Side-chain changes in a minibinder for glycine cleavage system H protein

The starting design is a helical minibinder of 94 residues, and the model cannot say with confidence how it sits on its target, a bacterial glycine cleavage system H protein. All structures and outcomes here are computed rather than measured, with each change judged by how a structure prediction model rates the interface.

Target sequence: MNTPTELKYAASHEWLSEDGTVGISDFAQDQLGDVVYVELPEVGREVTAGDTIAVVESVKTASDIYAPASGTVTAVNEELSGSPELVNSSPYENGWLFKLDVTEERGDLMDAATYTETAES

Starting binder: SNPNRKLEKKELKIMKEKQVKRAKELLVRFLKYKQRKGEAGGVTEEILFEEFDKLMKKNQKEFDKAQTEDEVFKFGLKFYKEMVKIVKELAKQN

Predicted complex (target, then binder):
Amino acid sequence: MNTPTELKYAASHEWLSEDGTVGISDFAQDQLGDVVYVELPEVGREVTAGDTIAVVESVKTASDIYAPASGTVTAVNEELSGSPELVNSSPYENGWLFKLDVTEERGDLMDAATYTETAES
Amino acid sequence: SNPNRKLEKKELKIMKEKQVKRAKELLVRFLKYKQRKGEAGGVTEEILFEEFDKLMKKNQKEFDKAQTEDEVFKFGLKFYKEMVKIVKELAKQN
């Protein structure tokens, strides 16, 4: 499992980058299976950390995506409407979900080492 | 549970029915998302389900051959992707 050290991670498997980009971890995409559809937030939406902000769906199940920070949605990954499988094949790069202009991070975000221990246990 | 084990006849029937229902749910959500973005053209749920039935009839033999959970999900994925292509093509025409 790949867990980039420069990202912060939620227990619900969202990652957050320094520039406010959000996606799901390699562990999470593997557990979901083949992603066929994503429902992304509208640009300009204000969110509070912990809010349900997106949905990722596979042929097996749906997973709610929780905001890892409070802020405003500044971008969404438009490529996912035509290529939702990028969530599986490139979870940390081309498979990003949305970007936030962050005002406050969730207090319980973990570094990669702590997240890896939690996800693997 | 083992997704590659052969399912009993009753289990298989239930699994296939659930997968058809799931595929319809996913396609309706896809259509509603496209409608909200103004990208659905004139495609309605009625048109979606008509195309669903046509494509299912065309692929019924392949679906009937699926006997494991994994095979049912693989068919579901292939079928869903084809339906998305059909909906996108119809949206361009309308």
């Amino acid at each position: 499992m790949n867990t980039p050290t420069e990202l912060k991670y939620a227990a619900s498997h969202e990652w957050l980058s320094e520039d406010g980009t959000v996606g799901i971890s390699d562990f999470a995409q593997d557990q979901l299976g083949d992603v066929v559809y994503v429902e992304l937030p509208e640009v300009g939406r204000e969110v509070t950390a912990g809010d349900t902000i997106a949905v990722v769906e596979s042929v097996k199940t749906a997973s709610d995506i929780y905001a890892p920070a409070s802020g405003t949605v500044t971008a969404v990954n438009e490529e996912l409407s035509g290529s939702p499988e990028l969530v599986n094949s490139s979870p940390y790069e081309n498979g990003w979900l949305f970007k936030l202009d962050v005002t406050e991070e969730r207090g319980d975000l973990m570094d990669a080492a702590t997240y890896t221990e939690t996800a693997e246990s | 549970s083992n997704p590659n084990r052969k399912l009993e006849k009753k289990e298989l029937k239930i699994m296939k029915e659930k997968q058809v229902k799931r595929a319809k749910e996913l396609l309706v959500r896809f259509l509603k998302y496209k409608q909200r973005k103004g990208e659905a053209g004139g495609v309605t749920e009625e048109i979606l389900f008509e195309e669903f039935d046509k494509l299912m009839k065309k692929n019924q033999k392949e679906f009937d051959k699926a006997q494991t959970e994994d095979e049912v999900f693989k068919f579901g994925l292939k079928f869903y992707k084809e339906m998305v292509k059909i909906v996108k093509e119809l949206a361009k025409q309308n």

Each round alters the parent, meaning the best design so far. Target residues are always marked as such, and all others belong to the binder.

What does L to R at position 26 do? L26 lies in helix 1, and its contacts cannot be read from the uncertain pose. Predicted affinity falls, so the parent stays. The variant is not reliably placed either, though a charge may be a poor substitute for a nonpolar side chain here.

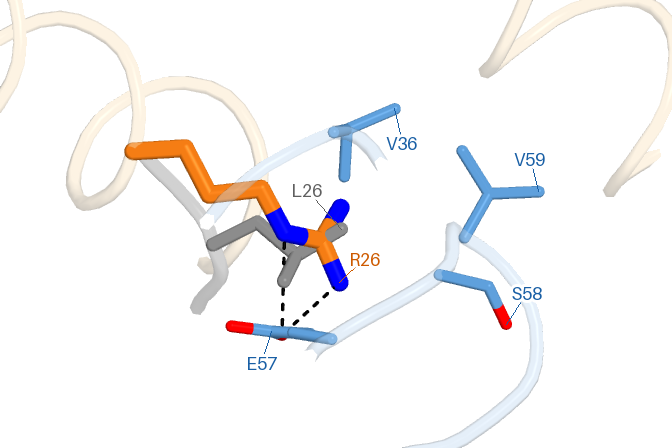
L to R at position 26, with the old side chain gray, the new one orange, and target V36, E57, S58 and V59 blue. Only one of the repeated predictions is pictured each time, with dashes for its possible hydrogen bonds; the text goes by what most predictions agree on, which may be fewer bonds.

How do Y to I at position 33 and L to W at position 77 fare together? The old residues, in helices 1 and 3 respectively, have no dependable contacts. By the model, this variant is less likely to bind, and it is dropped. Its pose remains uncertain, and neither change can be singled out.

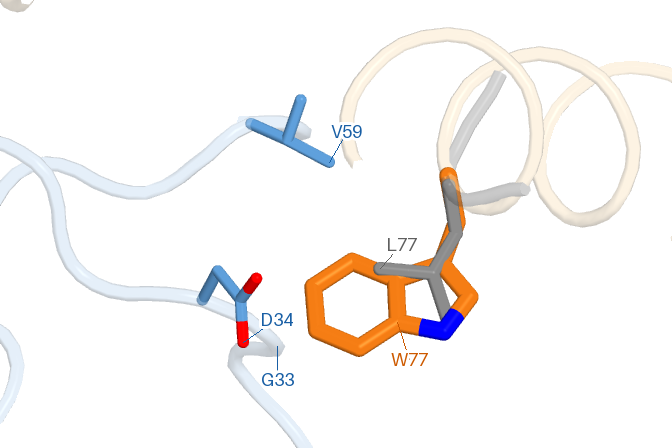
L to W at position 77 near target G33, D34 and V59, with the old binder laid onto the new pose.

What follows from R to P at position 29? R29, in helix 1, has no clear partner on the target. Predicted affinity decreases, and arginine stays. There is no trustworthy pose to explain this, but proline lacks a backbone NH and may disrupt the helix.

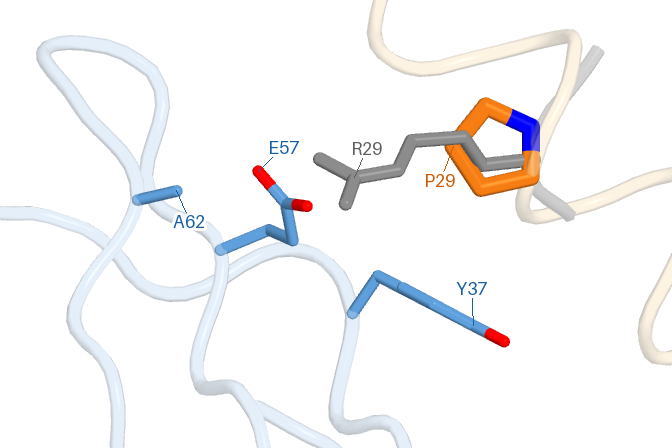
R to P at position 29, beside target Y37, E57 and A62.

What about Q to V at position 19? The contacts of this helix 1 glutamine are likewise unknown. Predicted affinity hardly moves, and the parent is retained. Trading an amide for a small nonpolar group leaves the placement unresolved.

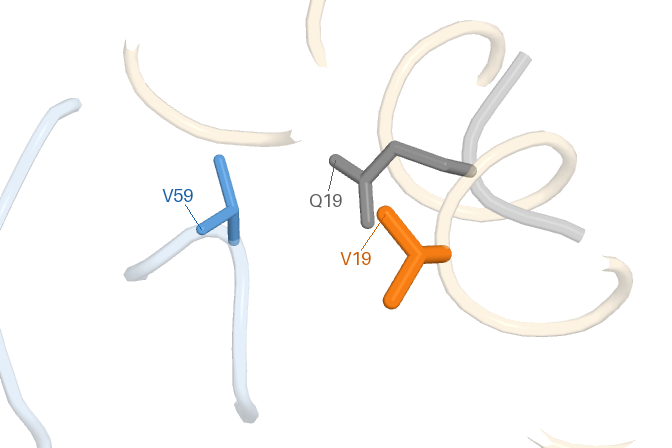
Q to V at position 19, near target V59.

What comes of K to Q at position 34 with F to E at position 73? Neither K34 in helix 1 nor F73 in helix 3 has an assignable partner. The variant is expected to bind about as well as the parent and is not kept. With both poses uncertain, the tie says little about either position.

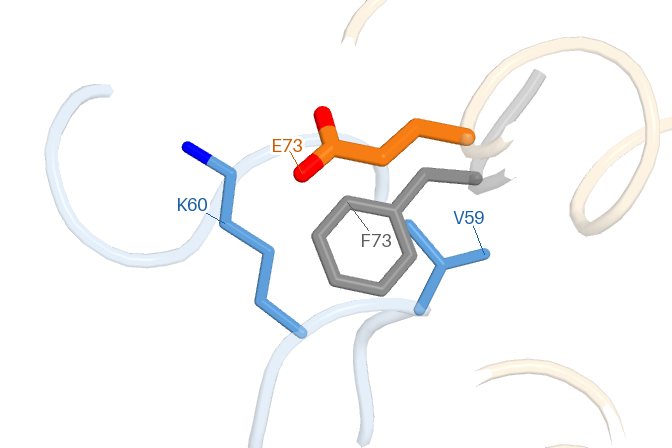
F to E at position 73, beside target V59 and K60.

How does R to K at position 29 fare? The arginine has no reliable contacts in the parent. Predicted affinity rises, and this variant becomes the parent. The binder now takes a confident pose, in which K29 rests against target strand residues Y37 and E57 and forms a salt bridge with the latter. Since both side chains are positive, lysine's slimmer tip may simply fit better.

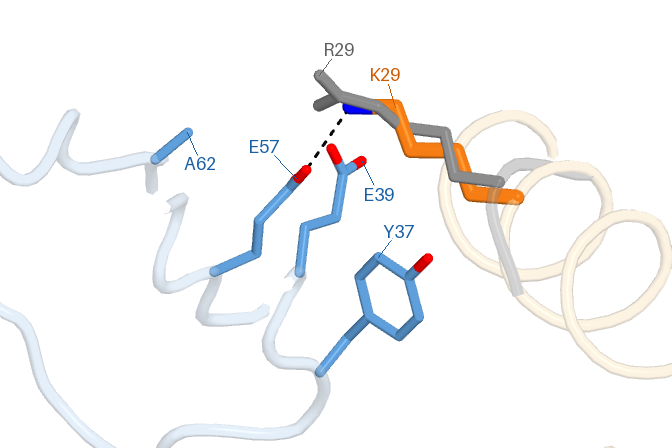
R to K at position 29, with target Y37, E39, E57 and A62.

What does F to A at position 30 do? F30, in helix 1, only grazes target Y37. Predicted affinity is essentially unchanged, so phenylalanine stays. A30 sits against target Y37, while L26 loses its packing with target V36 and K29 its packing with target E57. The ring appears dispensable, or these shifts offset one another.

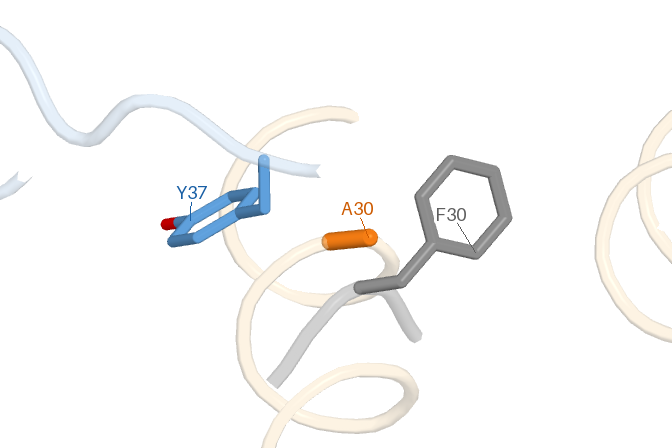
F to A at position 30, next to target Y37.

What happens with R to N at position 22? From helix 1, R22 forms a salt bridge with target E57, hydrogen bonds to the backbone of target S58 and T61, and lies against the latter. Predicted affinity falls sharply, and the change is discarded. The pose becomes uncertain, probably because short, neutral asparagine cannot replace that network.

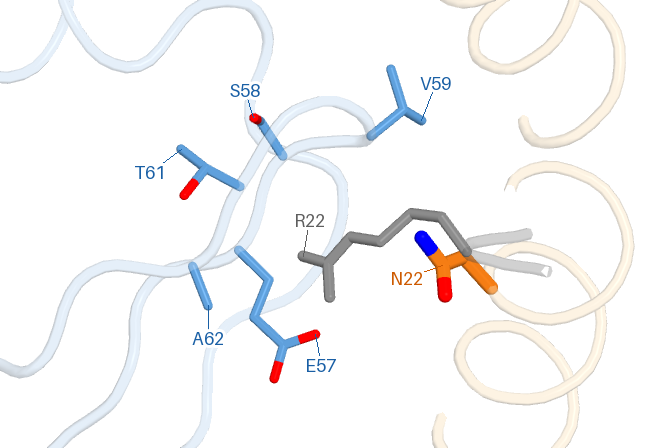
R to N at position 22, among target E57, S58, V59 and T61.

What results from Q to N at position 19 with F to A at position 73? Q19 hydrogen bonds to the backbone of target V59, and F73 leans on target K60 in the same loop. The model makes this variant less likely to bind, so the parent stands. The binder is no longer confidently placed. A shorter amide, a missing ring or both could be responsible.

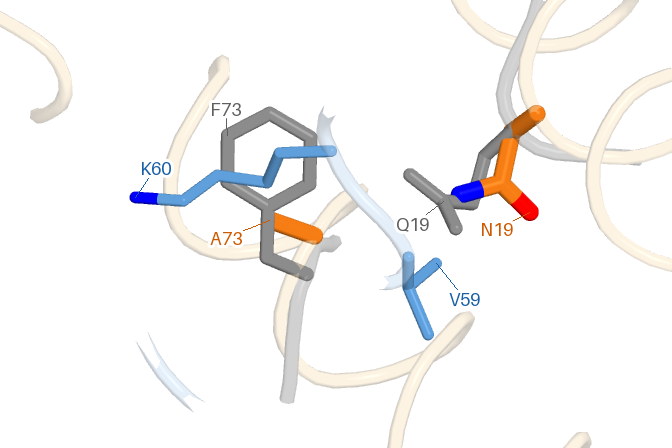
Q to N at position 19 and F to A at position 73, with target V59 and K60.

How about R to S at position 22 with K to E at position 29? Both old residues form salt bridges with target E57, alongside their other contacts. The variant is expected to be a much weaker binder and is dropped. No dependable pose remains. Removing two positive partners of target E57 and putting a negative charge nearby is a plausible cause, though each change's share is unknown.

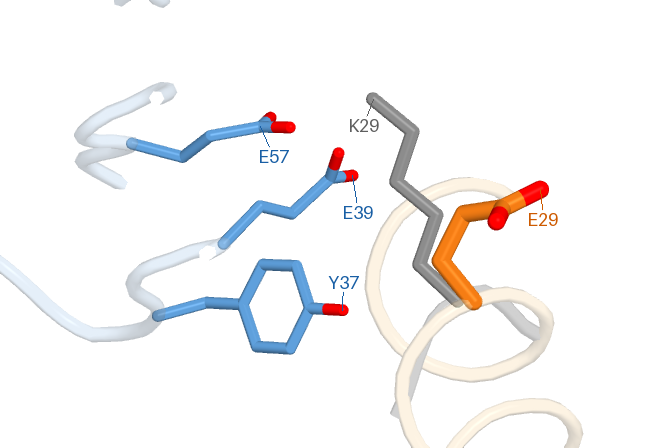
K to E at position 29 near target Y37, E39 and E57, with the variant laid onto the parent's pose.

What does L to I at position 77 do? L77 rests on target loop residues D34 and V59. Predicted affinity decreases, and leucine stays. The model loses confidence in the pose. Isoleucine is the same size but branches nearer the backbone, which may suit this surface or the helix less well.

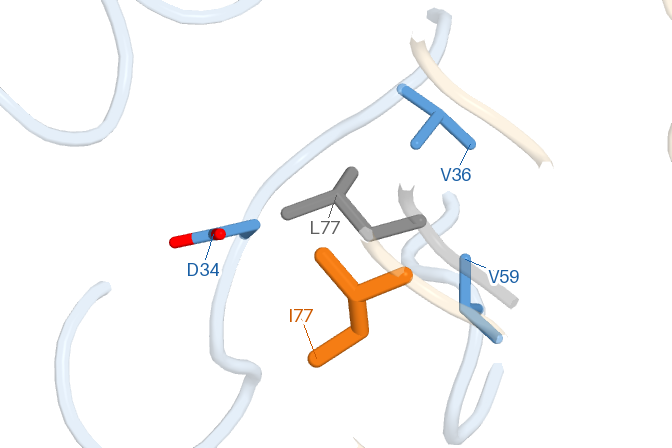
L to I at position 77, with target D34, V36 and V59.

What follows from Y to M at position 33? Y33 lies against S81, in a helix of the target. Predicted affinity increases greatly, and the new parent carries M33 along with K29. Methionine keeps that contact, and binder K37 gains a hydrogen bond to target S81. A flexible, unbranched side chain may let this part of helix 1 settle better than a rigid ring does.

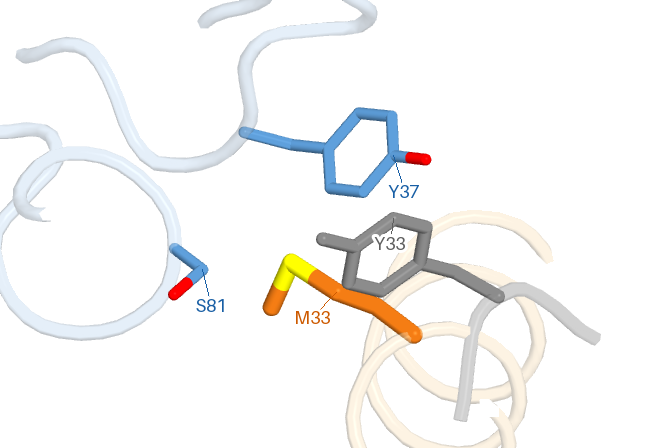
Y to M at position 33, beside target Y37 and S81.

How does R to K at position 36 fare? R36, in helix 1, just brushes target Y37. Predicted affinity holds about level, and the parent is unchanged. K36 forms a salt bridge with target E42, which may add little because the ion pair competes with water.

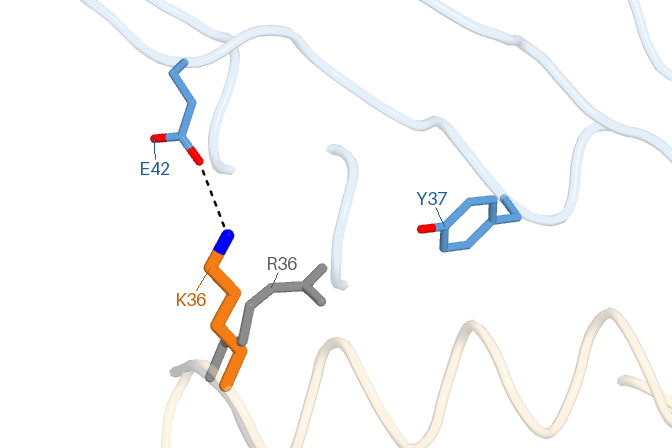
R to K at position 36, with target Y37 and E42.

What comes of A to L at position 23 with E to D at position 71? Neither A23 in helix 1 nor E71 in helix 3 touches the target consistently. This variant is more likely to bind, by the model, and both changes pass into the parent. L23 now meets target V59, while D71 makes no lasting contact. The added nonpolar packing is the likelier explanation, but this round does not separate the two changes.

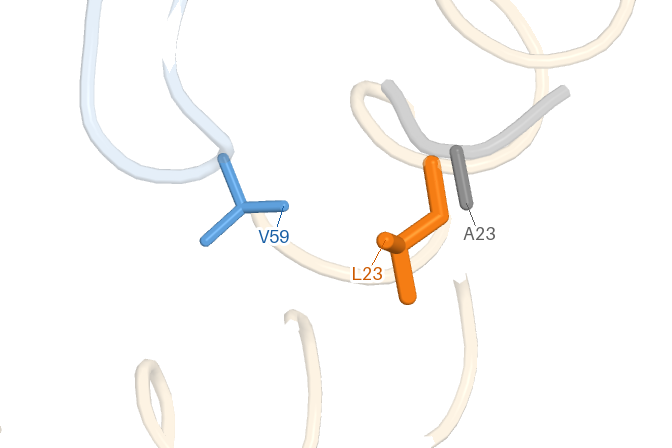
A to L at position 23, next to target V59.

What happens with R to M at position 22 and M to A at position 33? R22 pairs with target E57 and now hydrogen bonds to the backbone of target S58, V59 and T61, while M33 touches target S81. Predicted affinity falls steeply, and neither change is kept. M22 merely lies against target V59, L23 loses its contact there, and A33 has no steady partner. Losses at either site could contribute.

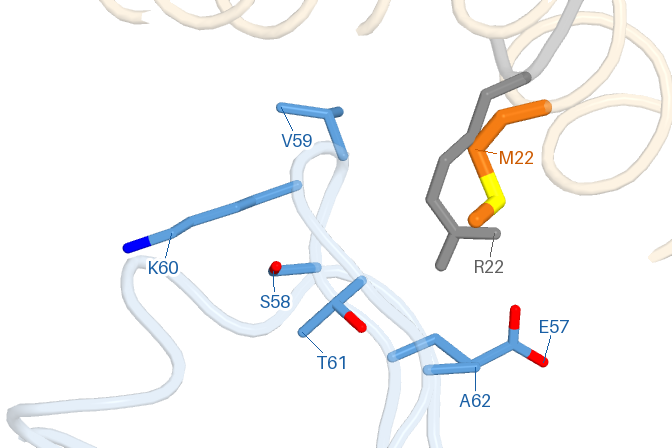
R to M at position 22, with target E57 through A62.

What about R to V at position 22 with F to Y at position 73? R22 holds its polar network around target E57, and F73 contacts target K60. The variant is expected to be a weaker binder, so the parent remains. Y73 keeps the ring's contact, but V22 scarcely reaches target V59 and L23 no longer packs there. The missing arginine is the likelier cause, although the contacts do not explain why the cost is milder than in the preceding round.

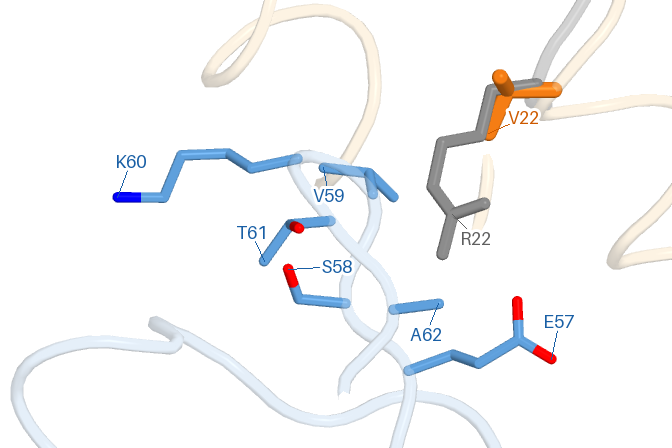
R to V at position 22, with target E57 through A62.

What does F to D at position 73 do? The phenylalanine ring lies against target K60. Predicted affinity decreases markedly, and F73 stays. D73 still touches target K60 but forms no salt bridge, and Q19 loses its hydrogen bond to target V59. This site may favor nonpolar contact with lysine's carbon chain over an opposite charge. The earlier tie involving glutamate here came before the binder had a settled pose to lose.

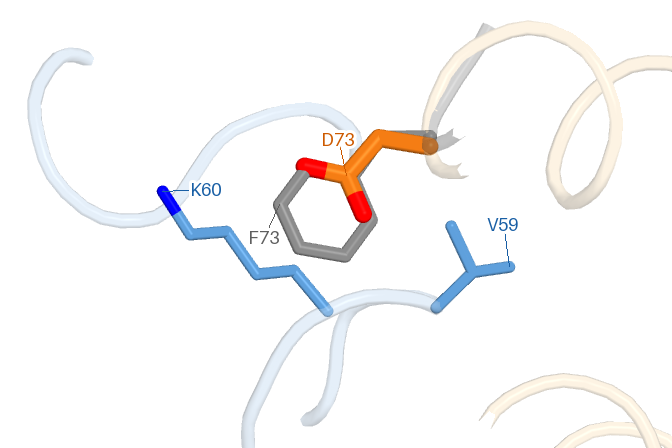
F to D at position 73, beside target V59 and K60.

How do R to Y at position 22 and F to V at position 73 fare together? R22 engages target E57 and the nearby backbone, and F73 meets target K60. By the model, the variant is far less likely to bind, and it is set aside. Y22 hydrogen bonds to target E57 and the backbone of target S58 and rests on target V59 and T61, while V73 still touches target K60. Neutral tyrosine cannot form the salt bridge, which probably matters, but the smaller side chain at 73 may also cost something.

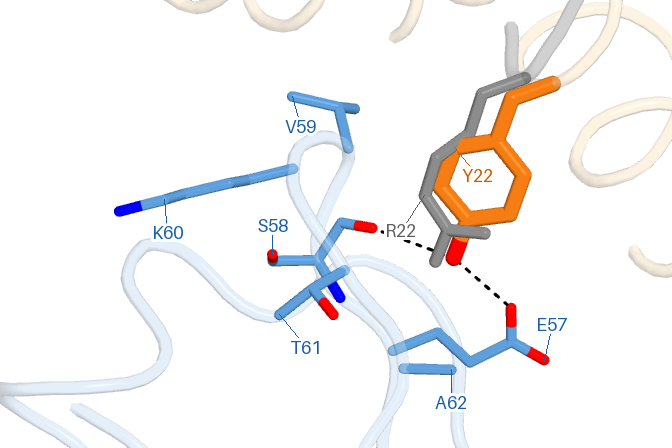
R to Y at position 22, with target E57 through A62.

What results from L to W at position 23? L23 sits against target V59. Predicted affinity falls, and leucine is retained. Both W23 and R22 now press on target V59, but Q19 loses its hydrogen bond there and L26 its contact with target V36. The bulky ring seems to disturb its neighbors.

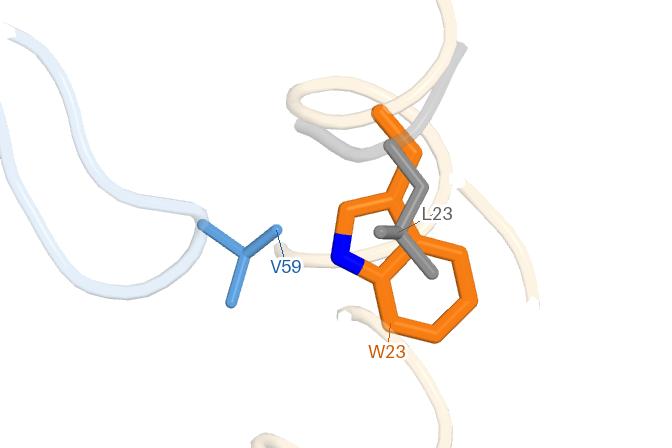
L to W at position 23, next to target V59.

The best design overall carries A to L at position 23, R to K at position 29, Y to M at position 33 and E to D at position 71. Its modelled interface is confident, and it is expected to be a much stronger binder than the start.

Final binder: SNPNRKLEKKELKIMKEKQVKRLKELLVKFLKMKQRKGEAGGVTEEILFEEFDKLMKKNQKEFDKAQTEDDVFKFGLKFYKEMVKIVKELAKQN

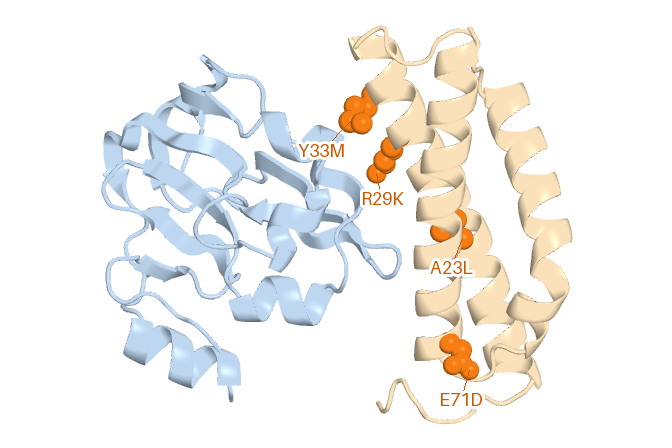
The final complex, with the target pale blue, the binder pale orange and side chains that differ from the start as orange spheres.

The predictions favor a binder whose first helix offers two positive charges to target E57: lysine at 29, and arginine at 22, which also hydrogen bonds to the backbone of target S58, V59 and T61. Around them, they favor medium-sized nonpolar side chains, with L23 on target V59, L26 across target V36, E57 and V59, and M33 on target S81. Q19 and K37 add hydrogen bonds at either end of this stretch. From helix 3, F73, L77 and Y80 cover target K60, D34 and V36, respectively.

The predictions argue against replacing R22, since every variant without it fares worse, and against arginine at 26, proline at 29, aspartate at 73, isoleucine at 77 and tryptophan at 23. They do not reward every added contact, so a new side chain is best judged by what its neighbors keep as well as by what it touches.